# A minibinder against a bacterial CHRD domain

A proline in a surface loop was the landmark of this site on a bacterial CHRD domain-containing protein. The starting design, a helical minibinder of 64 residues, gathered aromatic side chains around it and laid its fourth helix across the neighbouring histidine-bearing strands.

Target sequence: MRGVHLAPQNNSGESGTATLTKQSDKQTKVVLAVTGGPAGVSQPVHIHKGSCAKLDPKPAYALSPLVNGKSETVVNASLDDLRKGGYAINGHKSAQQASTYVFCGELGK

Starting binder: IELLERLFARYGAEGFSRLAVLDPALYRRARRALREARDLEDRITLANYINYFDEGIRRWRASR

Modelled complex:
Amino acid sequence: MRGVHLAPQNNSGESGTATLTKQSDKQTKVVLAVTGGPAGVSQPVHIHKGSCAKLDPKPAYALSPLVNGKSETVVNASLDDLRKGGYAINGHKSAQQASTYVFCGELGK
Amino acid sequence: IELLERLFARYGAEGFSRLAVLDPALYRRARRALREARDLEDRITLANYINYFDEGIRRWRASR
Repeated sequence: MRGVHLAPQNNSGESGTATLTKQSDKQTKVVLAVTGGPAGVSQPVHIHKGSCAKLDPKPAYALSPLVNGKSETVVNASLDDLRKGGYAINGHKSAQQASTYVFCGELGK
Repeated sequence: IELLERLFARYGAEGFSRLAVLDPALYRRARRALREARDLEDRITLANYINYFDEGIRRWRASR
């Protein structure tokens, strides 16, 4: 199990944690718990190769959208790969305002 | 999206960011593509590339 801090971006007021749990040798459960977001709004979230400052624009893994501060996804990547491979999780304000980042956390920290 | 992906791979994050200044038509084309995109994953990917373009424009303006 691995807890990752999700820090707010663009003064969103959204912060929380991502918890990574080994599901199998090749799968990791990723659970997001974020506070400060809009009630009932679906906020897209993805894992990217790179850091919060310089992420690869093409997402590596799609996560279940964040709704009411919660998201749970099993990704086809090992826990070790996600921790050591230089990945970050970022969130977008909404599908309509996809250019606005609201939080980010680096999985290697 | 395929073109933007190739450009990012070729120029890296810094070089790609500057393309919006060097080729404003490319930037406008990318912005229009985002407005027209209906698929969520396409919108997310385009938005991420456009955010790099916006960073490049901000840096260029700050350097003048």

All structures and effects on binding described here were computed with a model, and none was measured. Each variant was compared with the parent sequence, meaning the best design up to that point.

## The charged contacts and the histidine patch

E5L+E14K+E41L replaced three binder glutamates. Glu5 and Glu14 had formed salt bridges with target Lys58 and Lys54, respectively, while Glu41 had hydrogen-bonded to target His46. The modelled interface deteriorated sharply, and the binder could no longer be placed reliably. Lost charge pairing and the lost hydrogen bond were both plausible causes.

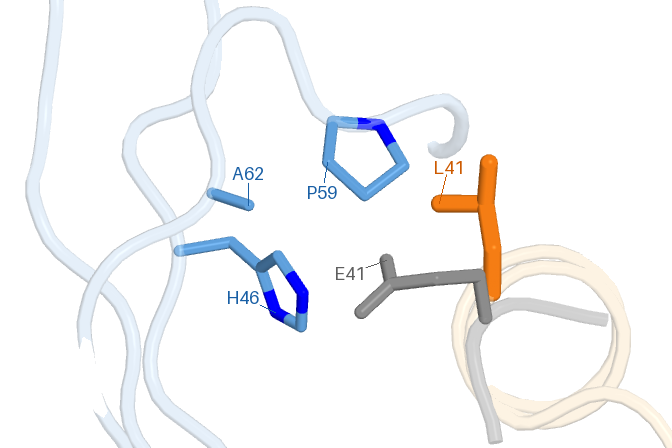
E41L beside target His46, Pro59 and Ala62, with the old side chain in gray, the new one in orange and target residues in blue. Here and below, any dashes link polar atoms that lie close in one sampled model; the text counts only contacts that most of the models share.

I44Q changed a binder isoleucine that had rested against target Pro44, His46 and His92. The mutation was predicted to destabilize the complex. No dependable pose emerged, but a longer, flexible amide may have fitted poorly where a compact, branched side chain had sat.

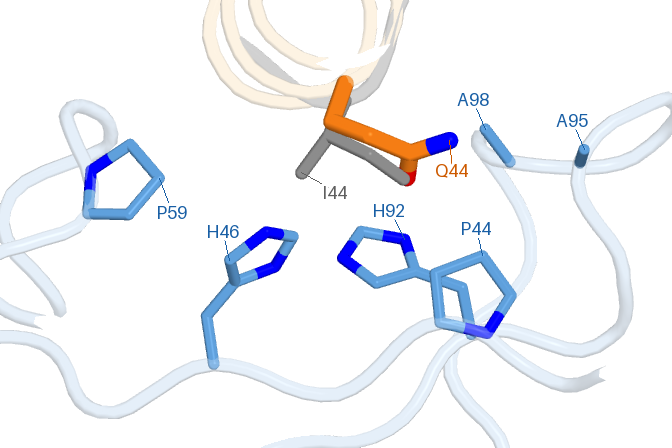
I44Q among target Pro44, His46 and His92.

## Around the proline loop

F8I+N48V+Y52E altered three binder residues touching target Pro57. Asn48 had also hydrogen-bonded to that proline's backbone and to target Tyr101, and Tyr52 to the backbone of target Leu55. By the model, this variant was about as likely to bind as the parent sequence, which was retained. Ile8 lost steady contact and Glu52 only grazed the loop, but Val48 lay against target Leu55 and Pro57. New packing by binder Ile44 and Thr45 may have offset the losses, which included the Glu5 salt bridge.

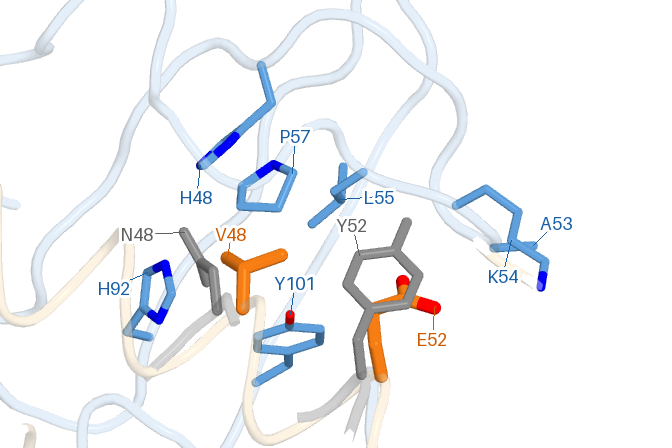
N48V and Y52E near target Lys54, Leu55, Pro57 and Tyr101.

R31K+N48H+S63R replaced the same asparagine, along with two binder residues that had no steady target contact. The set was predicted to be harmless, but brought no gain and was not kept. Binder His48 hydrogen-bonded to the target's His48, Asn90, His92 and Tyr101, while Lys31 and Arg63 stayed out of the interface. The new network perhaps only repaid the lost bond to the target backbone.

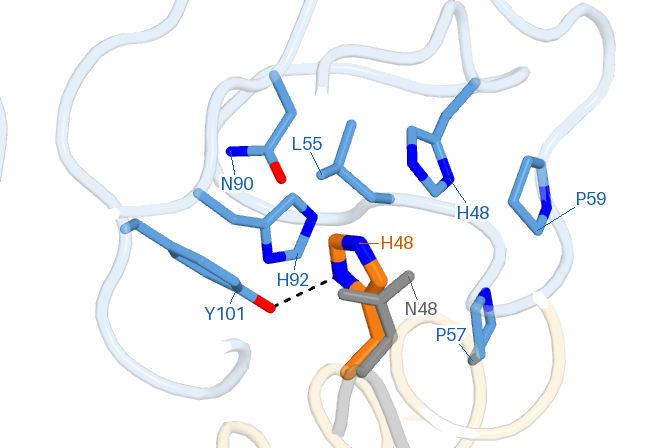
Binder N48H facing target His48, Asn90, His92 and Tyr101.

## The loops on either side

E5L+E14R+R43I removed the binder's partners for target Lys58 and Lys54, together with Arg43, which had hydrogen-bonded to the backbone of target Ala95 and Gln96. These mutations were predicted to diminish binding, and the pose became uncertain. An isoleucine side chain cannot donate those bonds, and Arg14 might have repelled target Lys54, but the effects could not be separated.

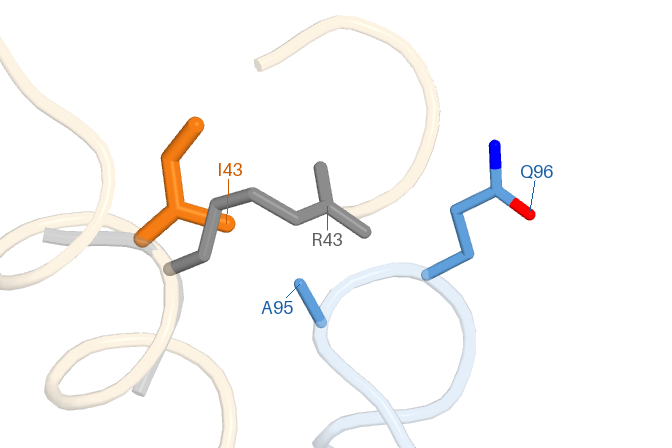
R43I next to target Ala95 and Gln96.

A47W+N48M+N51F put larger hydrophobic groups on the binder's fourth helix. Ala47 had sat against target Ala98 and Ser99, and both asparagines had hydrogen-bonded to target Tyr101 and to loop backbone. The model rated this variant less likely to bind and found no convincing placement. Crowding, lost hydrogen bonds or both could have been responsible.

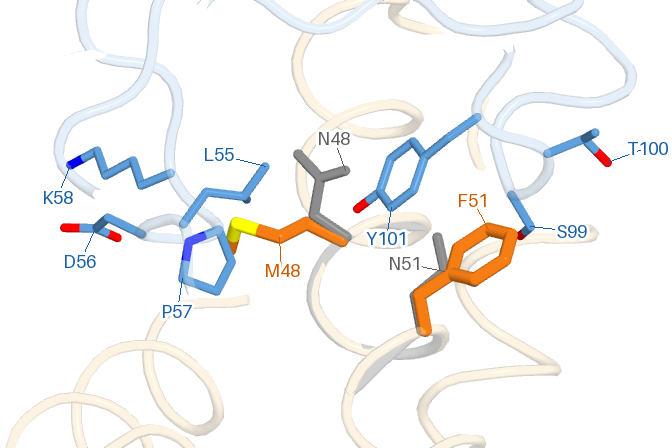
N48M and N51F, laid onto the parent's pose, near target Pro57, Ser99 and Tyr101.

E14Q neutralized the binder glutamate paired with target Lys54. Predicted binding hardly moved, and the parent sequence stood. Gln14 made no lasting target contact, which suggested that the salt bridge had contributed little, as is common for ion pairs exposed to water.

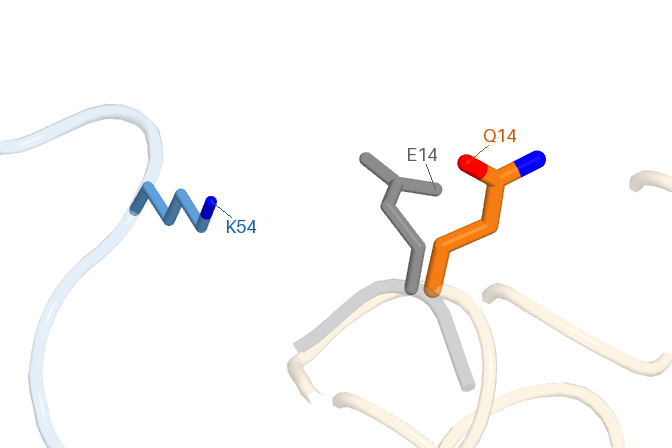
E14Q beside target Lys54.

## The aromatic residues at the proline

E5I+F8Q+Y52D replaced the binder's partner for target Lys58 and two rings that had leaned on target Pro57. The modelled interface deteriorated, leaving no trustworthy pose. Aromatic faces suit proline rings, yet both had been replaced earlier without net cost. The difference may have lain in these particular substitutes or in the absence of binder Val48.

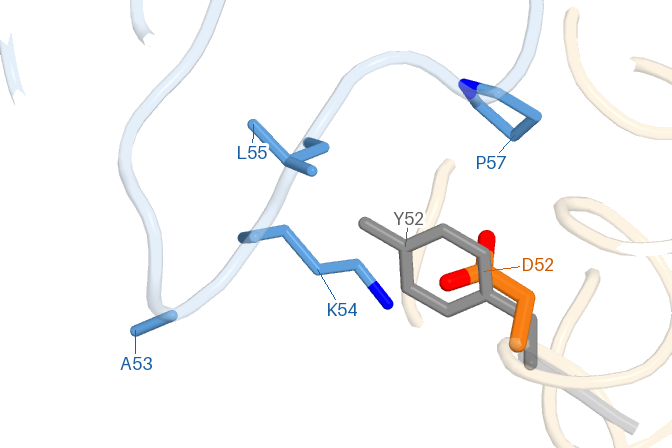
Y52D near target Ala53, Lys54, Leu55 and Pro57.

F8W enlarged one of the binder rings touching target Pro57. The mutation was predicted to be neutral and was not adopted. Trp8 met the same proline and found no new partner, so its extra surface apparently added little here.

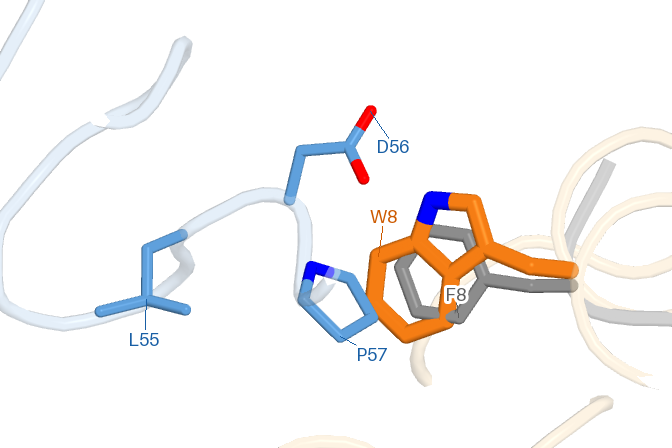
F8W alongside target Leu55, Asp56 and Pro57.

Y52I exchanged the binder tyrosine that had touched target Pro57 and bonded to the Leu55 backbone. The modelled interface held about level, and the parent sequence remained. Ile52 kept the proline contact without the hydrogen bond, implying that the hydroxyl was dispensable.

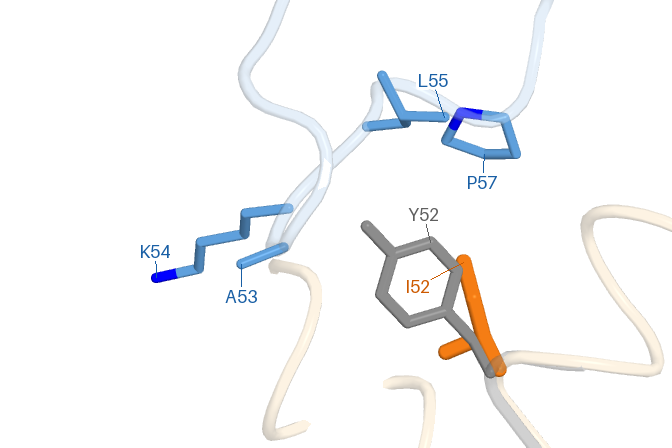
Y52I beside target Leu55 and Pro57.

## Along the fourth helix

A47E introduced a charge where the binder's alanine had met target Ala98 and Ser99. It was predicted to be neither helpful nor harmful, and was not carried forward. Glu47 preserved those contacts, but binder Arg43 lost its bonds to the target backbone. Fresh packing of binder Phe8 against target Asp56, and binder Thr45 against target Pro59, may have compensated.

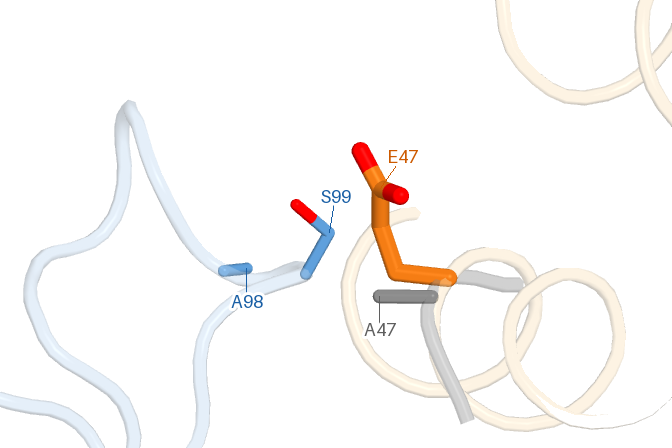
A47E next to target Ala98 and Ser99.

I44T shortened the binder side chain lying on target Pro44, His46 and His92. The modelled interface improved, and this variant became the parent sequence. Thr44 retained the same partners, and its neighbour Thr45 now reached target Pro59. Unlike glutamine, threonine keeps isoleucine's branch near the backbone, and its smaller size may have let the helix settle closer.

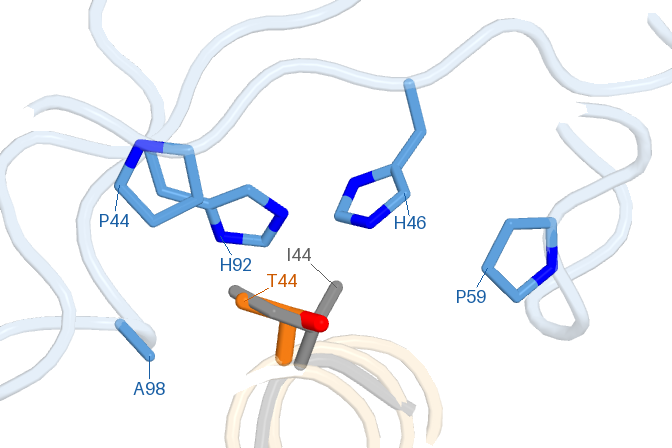
I44T among target Pro44, His46, Pro59 and His92.

L40M+E41K+N48L was made on that new background. Binder Leu40 had touched target Pro44 and Ala95, Glu41 had bonded to target His46, and Asn48 to target Pro57 and Tyr101. The combination was predicted to destabilize the complex severely, with no reliable pose. Since a hydrophobic valine had been tolerated at position 48 in other company, the charge reversal at 41 was a reasonable but unproven suspect.

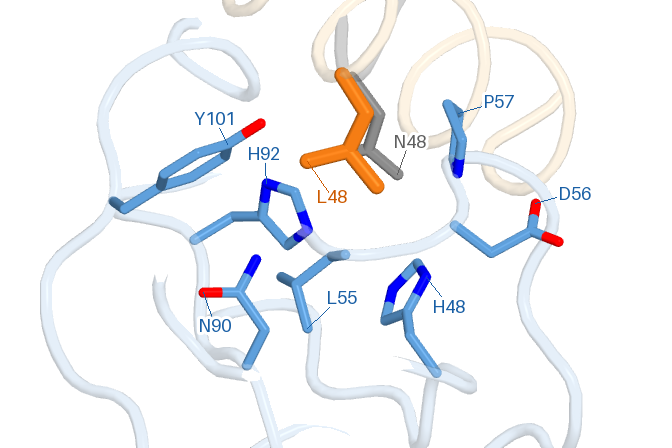
Binder N48L near target His48, Leu55, Pro57 and Tyr101.

E41Q+R43Y+N51D changed the binder's hydrogen-bonding partners for, in turn, target His46, the backbone of Ala95 and Gln96, and Ser99 with Tyr101. By the model, the variant was far less likely to bind, and its placement was unresolved. Each mutation altered the available donors and acceptors, so several polar contacts may have failed together.

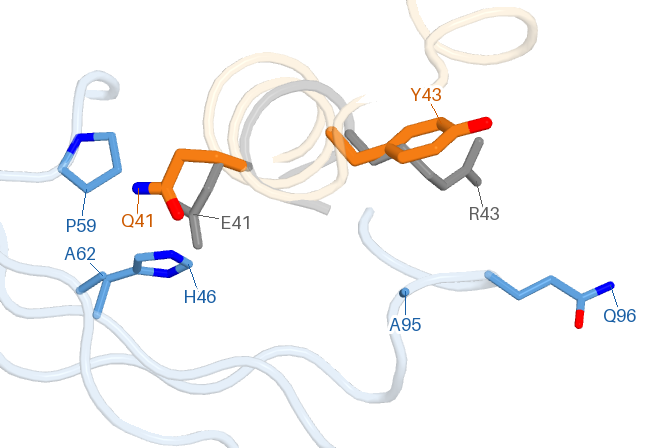
R43Y and E41Q, laid onto the parent's pose, near target His46, Ala95 and Gln96.

## The binder's amino-terminal helix

I1M+L3F+F8W combined the larger ring at binder position 8, where phenylalanine had touched target Pro57, with mutations at two positions lacking steady target contact. The set was predicted to boost binding greatly and became the parent sequence. Trp8 still lay on the proline, and neither Met1 nor Phe3 engaged the target, so the contacts did not explain the gain. F8W alone had been neutral before Thr44 was present, and no single mutation could take the credit.

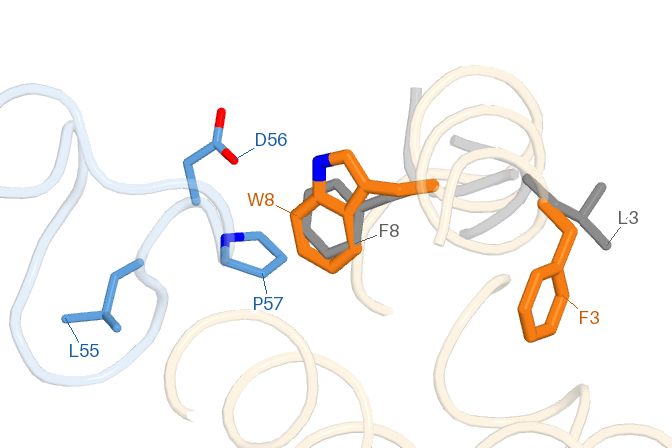
F8W and L3F, with target Leu55, Asp56 and Pro57.

## The glutamate at the histidine patch

E41L, on its own, replaced the binder glutamate that had lain against target His46 and hydrogen-bonded to it. It was predicted to be very harmful, and the model lost any well-defined pose. A leucine side chain offers packing but cannot accept a hydrogen bond, so the polar contact probably mattered. That reading fitted the steep predicted losses in every variant that replaced Glu41.

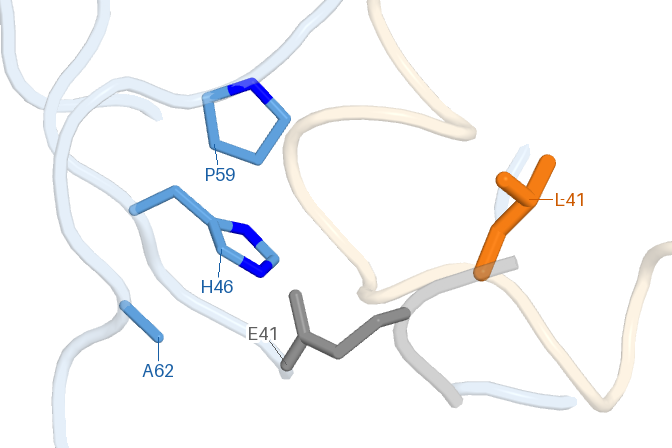
E41L, laid onto the parent's pose, beside target His46, Pro59 and Ala62.

## The whole interface

The best design carried I1M+L3F+F8W+I44T. Its interface was modelled with confidence, and it was predicted to be far more likely to bind than the starting design.

Final binder: MEFLERLWARYGAEGFSRLAVLDPALYRRARRALREARDLEDRTTLANYINYFDEGIRRWRASR

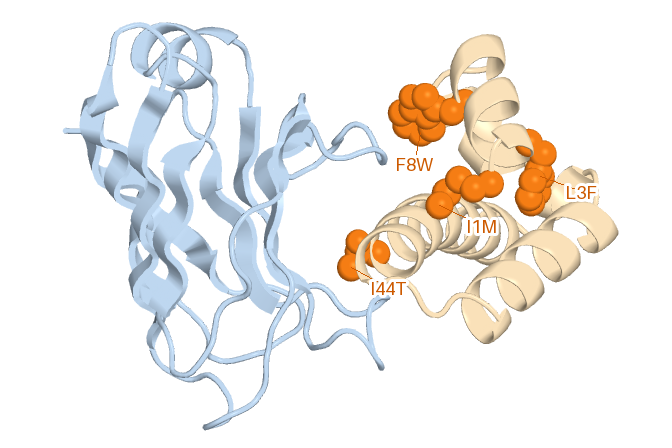
The final complex, with the target in pale blue, the binder in pale orange and side chains that differ from the start as orange spheres.

The predictions favored a binder whose fourth helix met the target's histidine patch with a glutamate at position 41 and a small, branched side chain at 44, where threonine did best. Binder Leu40, Arg43 and Asn51 supplied nearby packing and backbone hydrogen bonds, though none was tested alone. Around target Pro57, the favored design used Trp8, Asn48, Tyr49 and Tyr52, with room for isoleucine at 52 and, in combinations, histidine or valine at 48. Binder Met1, Phe3 and Trp8 were favored as a set, while the charge at 14 appeared optional and position 47 accepted glutamate. The predictions argued against replacing binder Glu41, placing glutamine at 44, loading 47, 48 and 51 with bulky hydrophobic groups together, or removing both lysine salt bridges along with another polar anchor.